# Recognition of a Streptomyces DUF2399 domain by a minibinder

The target was a DUF2399 domain-containing protein from Streptomyces.

Target sequence: MDALASAGCVFAYHGDFDWPGIALANRVMQRYAAEPWRMSAVDYEYLATRAQLNGTPSIALIGPSSEAAWDKELAPTMDALGIALHEEAALDLLLEDLG

Starting binder sequence: SPFSLLLRPPPGYGTALARARDRAARDAGRSVFVDAEVPADPDAFLRILDRIIEIFLRLVARGASLEEIADAIESYLREVLSREGRRISVRVAN

The two are predicted to dock like this:
Amino acid sequence: MDALASAGCVFAYHGDFDWPGIALANRVMQRYAAEPWRMSAVDYEYLATRAQLNGTPSIALIGPSSEAAWDKELAPTMDALGIALHEEAALDLLLEDLG
Amino acid sequence: SPFSLLLRPPPGYGTALARARDRAARDAGRSVFVDAEVPADPDAFLRILDRIIEIFLRLVARGASLEEIADAIESYLREVLSREGRRISVRVAN
């Protein structure tokens, strides 16, 4: 499962900020040794705050919580704000990272 | 559920090929960006990721250009996902 790292390749992953999305991201990070891409607690708080300031309708977090293997602050931060963010909410930042 | 991933070849990939061709020089320091909607089923999603990574690693081993790699991944995703009208974007990026 470390074929990418063994070949000297990098795999960076961004998925949804909802509980199924965090659980799935844990599997992706474990399976491929993928790096989180704009998926930290700091990233989530920025994106959630920006969505609120822009007047974007909130999506409620539902279902059982999941710890994030890459950032122990992410789940508590998501619990505190109670907002789900889908990948589209971060897309402009991801594209800016690409140059 | 959409996702984004970035696949970078090993350090020096574009540089090693630059000694041979202009295409390789253009690939130096660049990556393949995948942005696609996939099935909600986690196991189906992971099978798709496995295939994307298999395509990437196989073509990196052959010294394919990043544009050839992006086209191969896009073709795979359009075959697997196109019946469902899903968004697919695969391109070479910084």
């Amino acid at each position: 499962m470390d074929a990418l790292a063994s070949a000297g390749c990098v795999f960076a992953y961004h998925g949804d900020f909802d509980w199924p999305g965090i659980a799935l991201a844990n599997r992706v990070m474990q399976r491929y040794a993928a790096e989180p891409w704009r998926m930290s607690a700091v990233d989530y708080e920025y994106l959630a705050t920006r969505a609120q300031l822009n007047g974007t309708p909130s999506i409620a977090l539902i279902g059982p919580s999941s710890e994030a293997a890459w950032d122990k602050e992410l789940a508590p931060t998501m619990d505190a704000l109670g907002i789900a963010l889908h990948e589209e909410a971060a897309l402009d930042l991801l594209l800016e990272d690409l140059g | 559920s959409p996702f984004s991933l970035l696949l970078r070849p090993p350090p020096g990939y574009g540089t090693a090929l630059a000694r041979a061709r202009d295409r390789a020089a253009r690939d130096a320091g660049r990556s393949v960006f995948v942005d696609a909607e996939v099935p909600a089923d986690p196991d189906a999603f992971l099978r798709i990721l496995d295939r994307i990574i298999e395509i990437f690693l196989r073509l990196v081993a052959r010294g394919a250009s990043l544009e050839e790699i992006a086209d191969a991944i896009e073709s795979y995703l359009r075959e697997v996902l196109s019946r469902e009208g899903r968004r697919i974007s695969v391109r070479v990026a910084n």

All structures and changes in binding described here were computed, and none was confirmed by experiment.

## The paired strands

The first design combined Phe3Leu and Leu5Arg in the binder's first strand, where Phe3 had rested on target Tyr13 and Leu5 on target Phe11. Its predicted affinity stayed level with that of the parent sequence, which was retained. The modelled binder shifted, however: Leu3 met target Leu53, Arg5 found no stable partner, and binder Ser4 lost its backbone hydrogen bond to target His14. New contacts around target Leu53 and Asn54 may have offset the losses.

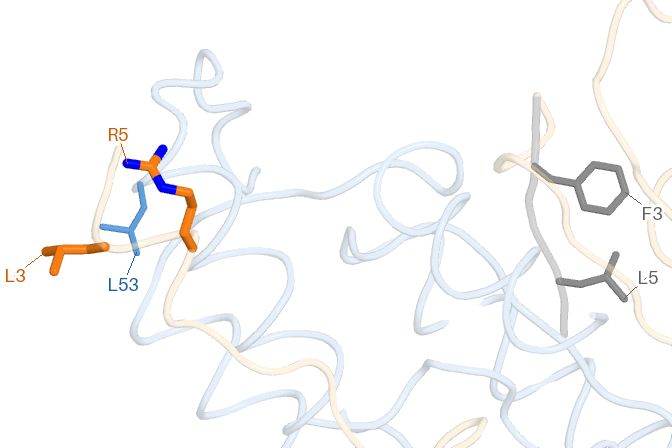
Phe3Leu and Leu5Arg near target Leu53, with the old binder laid onto the new pose, old side chains gray, new ones orange and target residues blue. Only one of the repeated predictions is pictured each time, with dashes for its possible hydrogen bonds; the text follows the consensus of the predictions, so the two can differ.

Pro11Ala altered a loop residue just beyond that strand, which only grazed target Gly8. Under this mutation, predicted binding was unaffected, and proline was kept. Alanine grazed the same glycine, suggesting that the rigid ring contributed little.

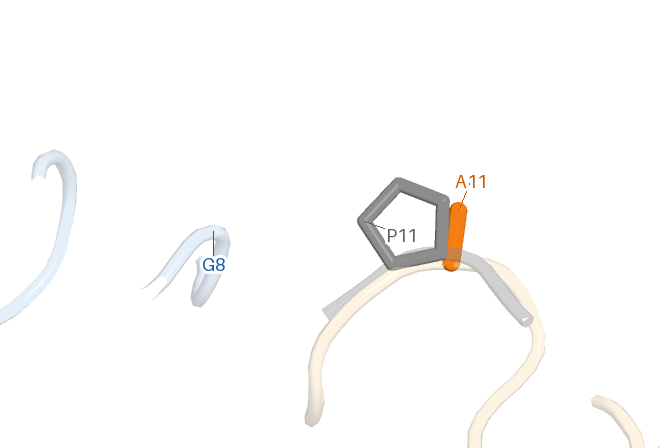
Pro11Ala beside target Gly8.

Ser4Ala removed a hydroxyl from a strand residue that hydrogen-bonded to target Glu87 and paired through its backbone with target His14. The interaction was expected to be unchanged, so serine remained. Alanine lost the bond to Glu87 but preserved the backbone pairing. An exposed hydrogen bond often adds little, because water can satisfy both partners.

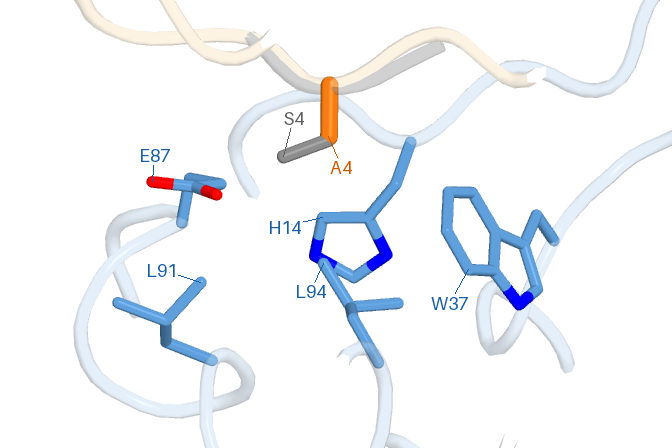
Ser4Ala among target His14, Trp37, Glu87, Leu91 and Leu94.

Phe3Leu was next examined alone, replacing the ring that lay against target Tyr13. Binding held in the prediction, and the mutation was not adopted. Leucine only brushed target Tyr13 and His14, so close aromatic packing here appeared dispensable.

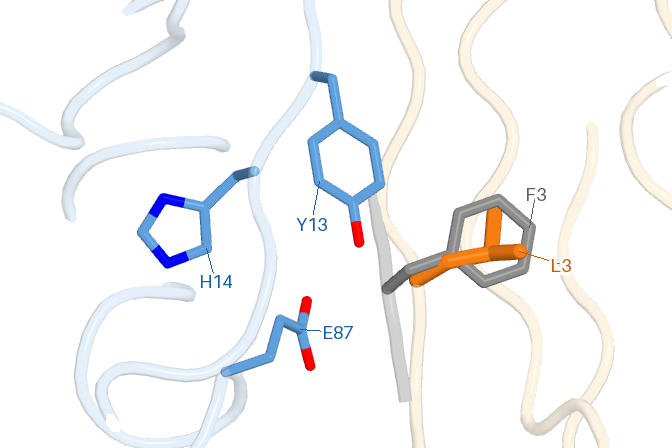
Phe3Leu with target Tyr13, His14 and Glu87.

Leu6Val was paired with Pro10Tyr. Binder Leu6 had bonded to the backbone of target Ala12 and touched Trp37 and Leu98, while the loop residue Pro10 lay on target Gly8 and Cys9. Together the mutations kept computed affinity at baseline, and neither was retained. The shorter valine preserved the backbone bond and the Trp37 contact but no longer reached Leu98. Tyrosine, which has the amide hydrogen that proline lacks, formed a backbone bond with Gly8. The gain and loss may have cancelled, or both may have been minor.

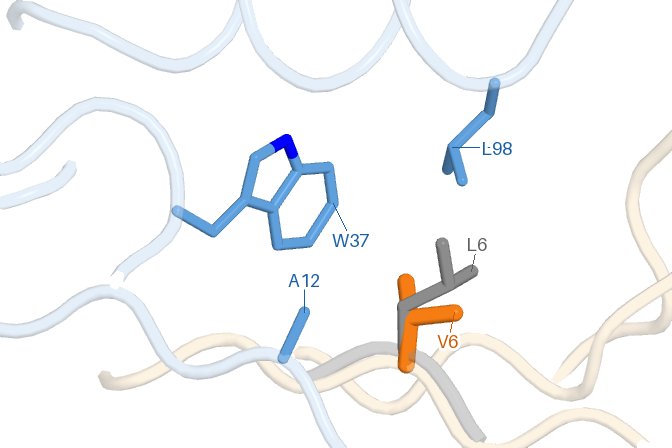
Leu6Val with target Ala12, Trp37 and Leu98.

## The helix and the neighbouring strand

Leu46Phe and Leu49Met changed the binder's first helix. Leu46 had touched target Arg27 and made a backbone hydrogen bond to Tyr32, and Leu49 had sat against target Val28 and Tyr32. The variant's predicted affinity rose above that of the parent sequence, and it became the new parent.

Phe46 spread across Leu24, Arg27, Val28, Arg31 and Tyr32 of the target helix, while Met49 reached target Phe11 and Tyr13 as well as Tyr32. A broad ring and a flexible nonpolar chain plausibly filled the space between the target's helix and strand more completely, even though binder Asp43 lost its salt bridge to target Arg27. Neither mutation could be credited alone.

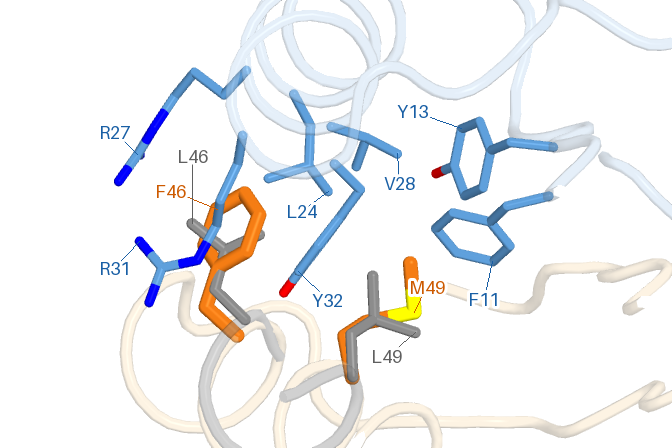
Leu46Phe and Leu49Met against target Phe11, Tyr13, Leu24, Arg27, Val28, Arg31 and Tyr32.

Phe3Trp and Leu5Ile returned to the binder strand, where Phe3 touched target Tyr13 and Leu5 now touched both Phe11 and Tyr13. Modelled binding was unaffected, and the parent sequence stood. Both replacements kept the same partners, so the larger ring and altered branching apparently offered nothing extra.

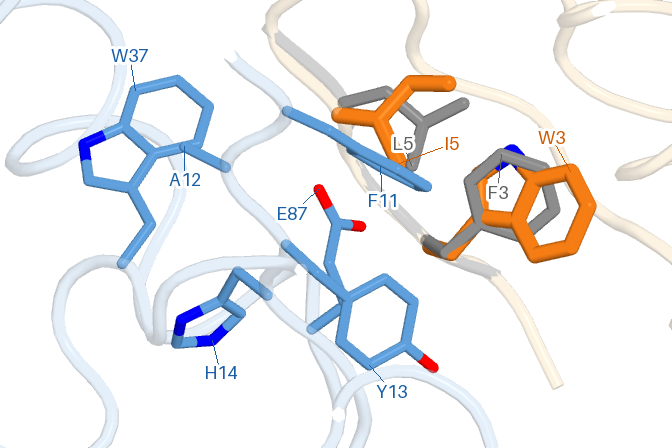
Phe3Trp and Leu5Ile near target Phe11, Tyr13 and His14.

Phe46Met and Leu57Phe altered opposite ends of the binder's helical contact. Phe46 had covered the target helix from Leu24 to Tyr32, and Leu57 had touched target Ala3 and Leu4. The interaction was predicted to be neither favoured nor disfavoured, and the pair was set aside. Met46 gave up Leu24, Phe57 exchanged Ala3 for target Cys9 and Phe11, and the salt bridge from binder Asp43 to target Arg27 returned. Nonpolar contact seemed to have been redistributed without net benefit.

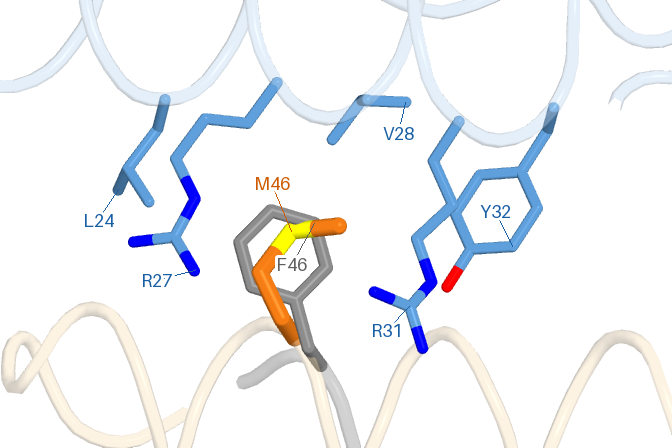
Phe46Met against target Leu24, Arg27, Val28, Arg31 and Tyr32.

## The margins of the interface

Pro2Ala changed a residue at the start of the binder strand that leaned on target Glu87. Predicted binding held, and proline stayed. Alanine touched the same glutamate, suggesting that a methyl group was enough.

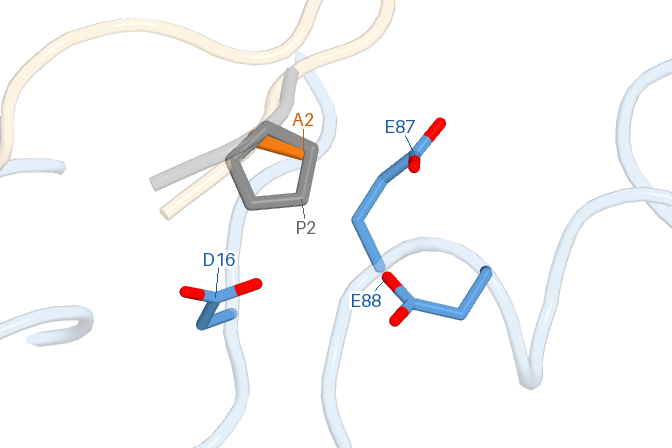
Pro2Ala near target Asp16, Glu87 and Glu88.

Arg8Trp lay at the other end of the strand, where arginine paired with the backbone of target Val10. The mutation left computed affinity at baseline and was not kept. Tryptophan maintained the pairing and added packing against Val10. The useful interaction probably belonged to the main chain, which either residue could supply.

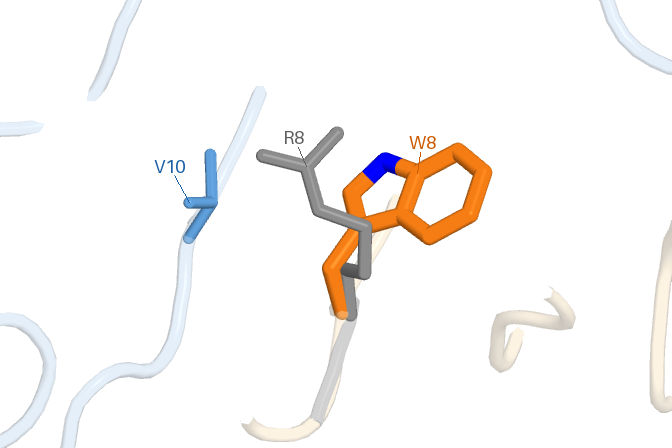
Arg8Trp beside target Val10.

Arg87Tyr replaced a binder loop residue that formed salt bridges with target Glu87 and Glu88. The variant's expected affinity stayed level with that of the parent sequence, which was retained. Tyrosine made no lasting contact with the target. The bridges may have been worth little once the cost of stripping water from their charges was paid.

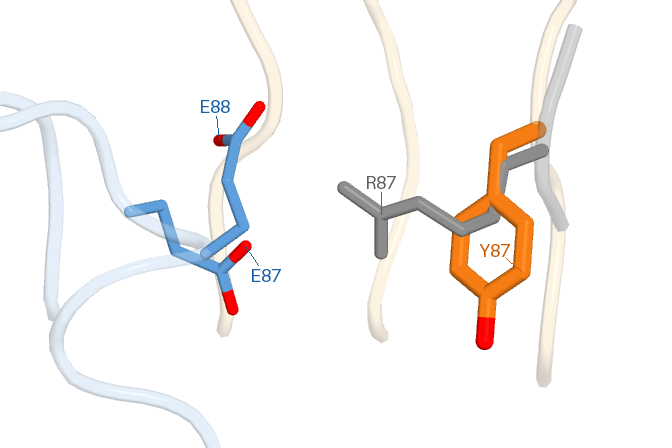
Arg87Tyr opposite target Glu87 and Glu88.

Leu57Ala shortened the binder helix residue that touched target Ala3 and Leu4. Under this mutation, predicted binding was unchanged, and leucine was kept. Alanine still met Leu4. As with phenylalanine earlier, the result suggested that size mattered little at this end of the helix.

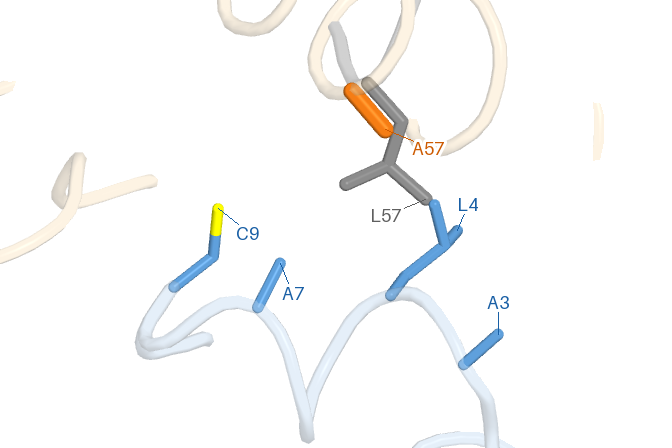
Leu57Ala near target Ala3, Leu4, Ala7 and Cys9.

## Opposite the target's C-terminal helices

Asp35Arg reversed a charge in the binder's second strand, where aspartate sat close to the similarly charged target Glu87. The interaction was computed to be unaffected, and the mutation was not adopted. Arg35 formed a salt bridge with Glu87 and touched target Leu91, but binder Arg87 lost its own bridge to that glutamate. One arginine may simply have taken over from the other.

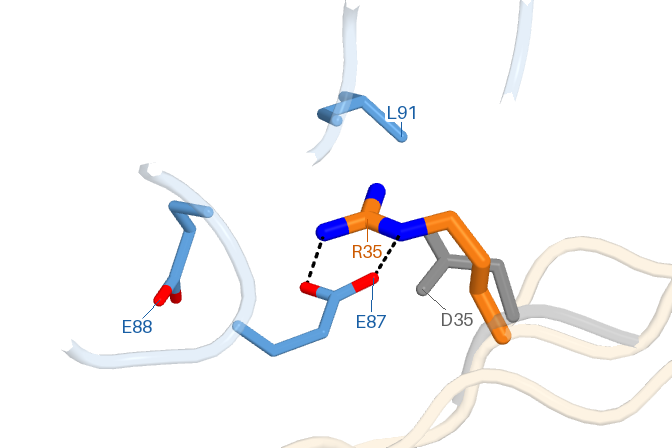
Asp35Arg with target Glu87, Glu88 and Leu91.

Phe33His put a smaller, more polar ring in the same strand, where phenylalanine lay against target Trp37, Leu95 and Leu98. Binding held in the model, and phenylalanine remained. Histidine lost Leu95 but kept the other partners, so a flat ring covering part of this patch appeared sufficient.

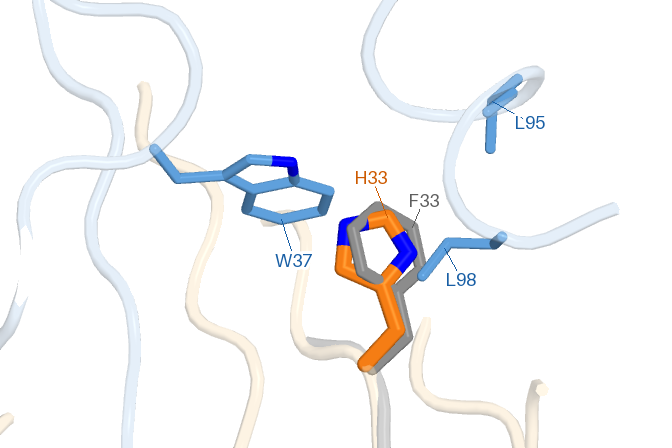
Phe33His against target Trp37, Leu95 and Leu98.

## The loop and the helical face

Pro10Arg was combined with the reversion Phe46Leu. Binder Pro10 had rested on target Gly8 and Cys9, and Phe46 on the target helix from Leu24 to Tyr32. The pair kept predicted affinity at baseline and was not carried forward. Arg10 hydrogen-bonded to the backbone of target Ser6, Gly8 and Cys9, whereas Leu46 lost Leu24 and Val28. Either the loop contacts compensated for the smaller side chain, or the ring at position 46 had never been essential.

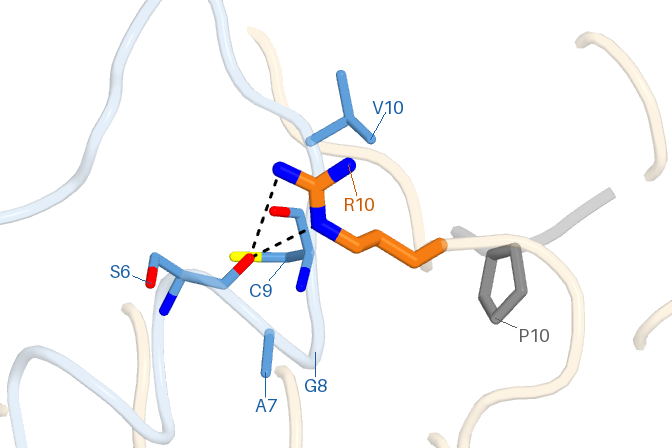
Pro10Arg along target Ser6, Ala7, Gly8, Cys9 and Val10.

Phe45Tyr and Met49Gln added polar groups to the binder helix. Phe45 had contacted target Tyr13, Leu24 and Val28, and Met49 had contacted target Phe11, Tyr13 and Tyr32. The variant's predicted affinity sank below that of the parent sequence, and it was discarded. Tyr45 gained a hydrogen bond to Tyr13 but lost Val28, while Gln49 retained only Tyr32. A hydroxyl and an amide are costly to dehydrate and probably suited this nonpolar surface poorly, although their separate effects were not resolved.

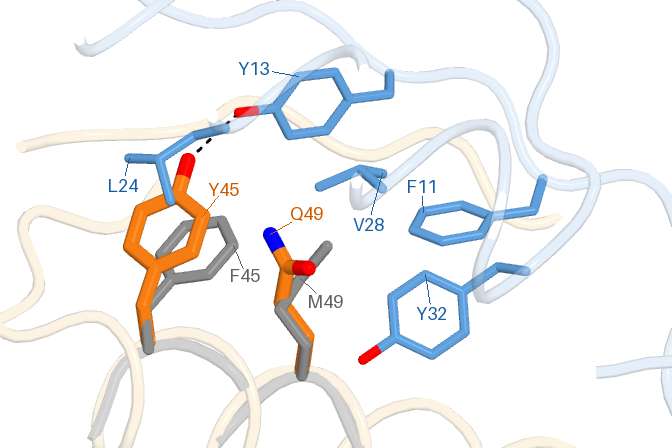
Phe45Tyr and Met49Gln with target Phe11, Tyr13, Leu24, Val28 and Tyr32.

## The binder's strands

Arg91Asp reversed a charge in the binder's third strand, where arginine only skimmed target Leu95 and Leu98. Under this mutation, computed binding was unaffected, and arginine stayed. Aspartate had no persistent target partner, consistent with a position largely outside the interface.

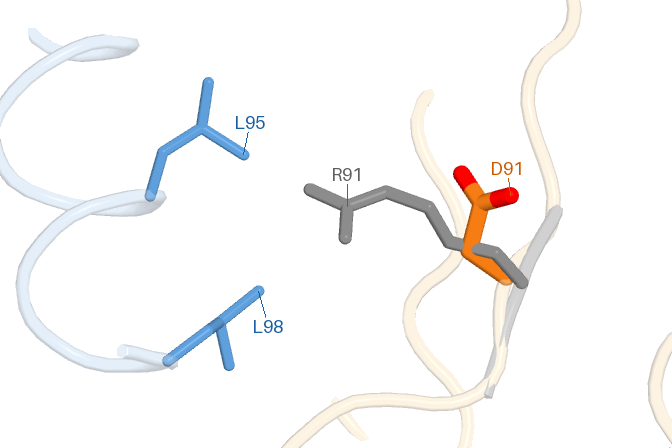
Arg91Asp near target Leu95 and Leu98.

Leu7Met changed a residue in the binder's first strand that rested on target Phe11. Interaction with the target was predicted to be favoured, and the mutation joined the parent sequence. Methionine touched the same ring, but its neighbours rearranged. Binder Phe56 gained target Phe11 and binder Leu57 gained target Ser6 and Cys9, while binder Leu5 lost Phe11 and Met49 lost both Phe11 and Tyr13. The unbranched chain may have let the helix settle differently, but these mixed changes did not clearly explain the gain.

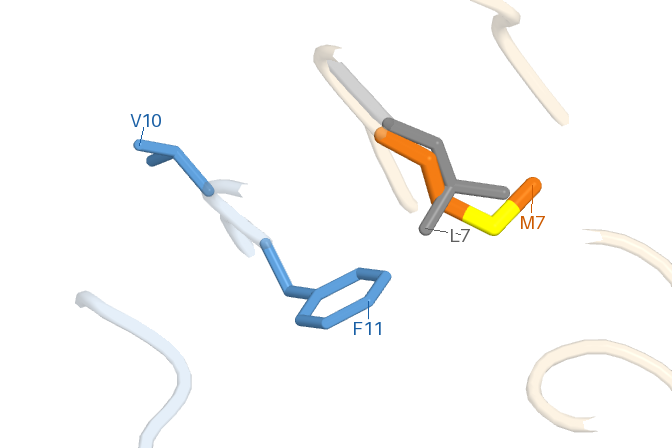
Leu7Met beside target Val10 and Phe11.

## The complex and its requirements

The best design carried Leu7Met, Leu46Phe and Leu49Met. It was predicted to bind better than the starting binder, with a confidently modelled interface.

Final binder sequence: SPFSLLMRPPPGYGTALARARDRAARDAGRSVFVDAEVPADPDAFFRIMDRIIEIFLRLVARGASLEEIADAIESYLREVLSREGRRISVRVAN

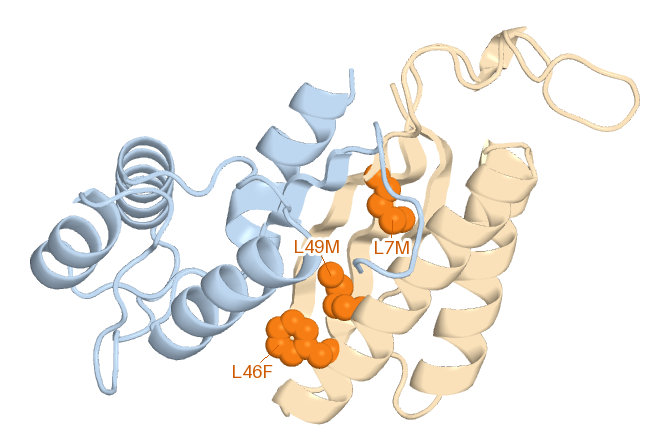
The whole final complex, with the target pale blue, the binder pale orange and the side chains that differ from the start as orange spheres.

The predictions favoured a binder that paired with the target's strand and covered the adjoining nonpolar surface. Binder Ser4, Leu6 and Arg8 supplied backbone bonds to target His14, Ala12 and Val10, and each bond survived a change of side chain. Beside them, binder positions 7, 45, 46, 49, 53 and 56 covered target Phe11, Tyr13, Leu24, Val28 and Tyr32. The preferred combination was flexible methionine at 7 and 49 with phenylalanine at 45 and 46, although methionine or leucine at 46 was tolerated alongside other mutations. Binder Ile53, Phe56 and Asp50, the last bonding to target Arg31 and Tyr32, were never varied, so their importance remained untested.

The patch around target Trp37 and Leu98 accepted smaller side chains at binder positions 6 and 33. Adding or removing salt bridges to target Glu87 and Glu88 made no evident predicted difference. The predictions argued mainly against making binder positions 45 and 49 polar together, and more tentatively against arginine at position 5, which accompanied a shifted pose. Overall, they favoured well-fitted nonpolar side chains around target Phe11 and the neighbouring helix.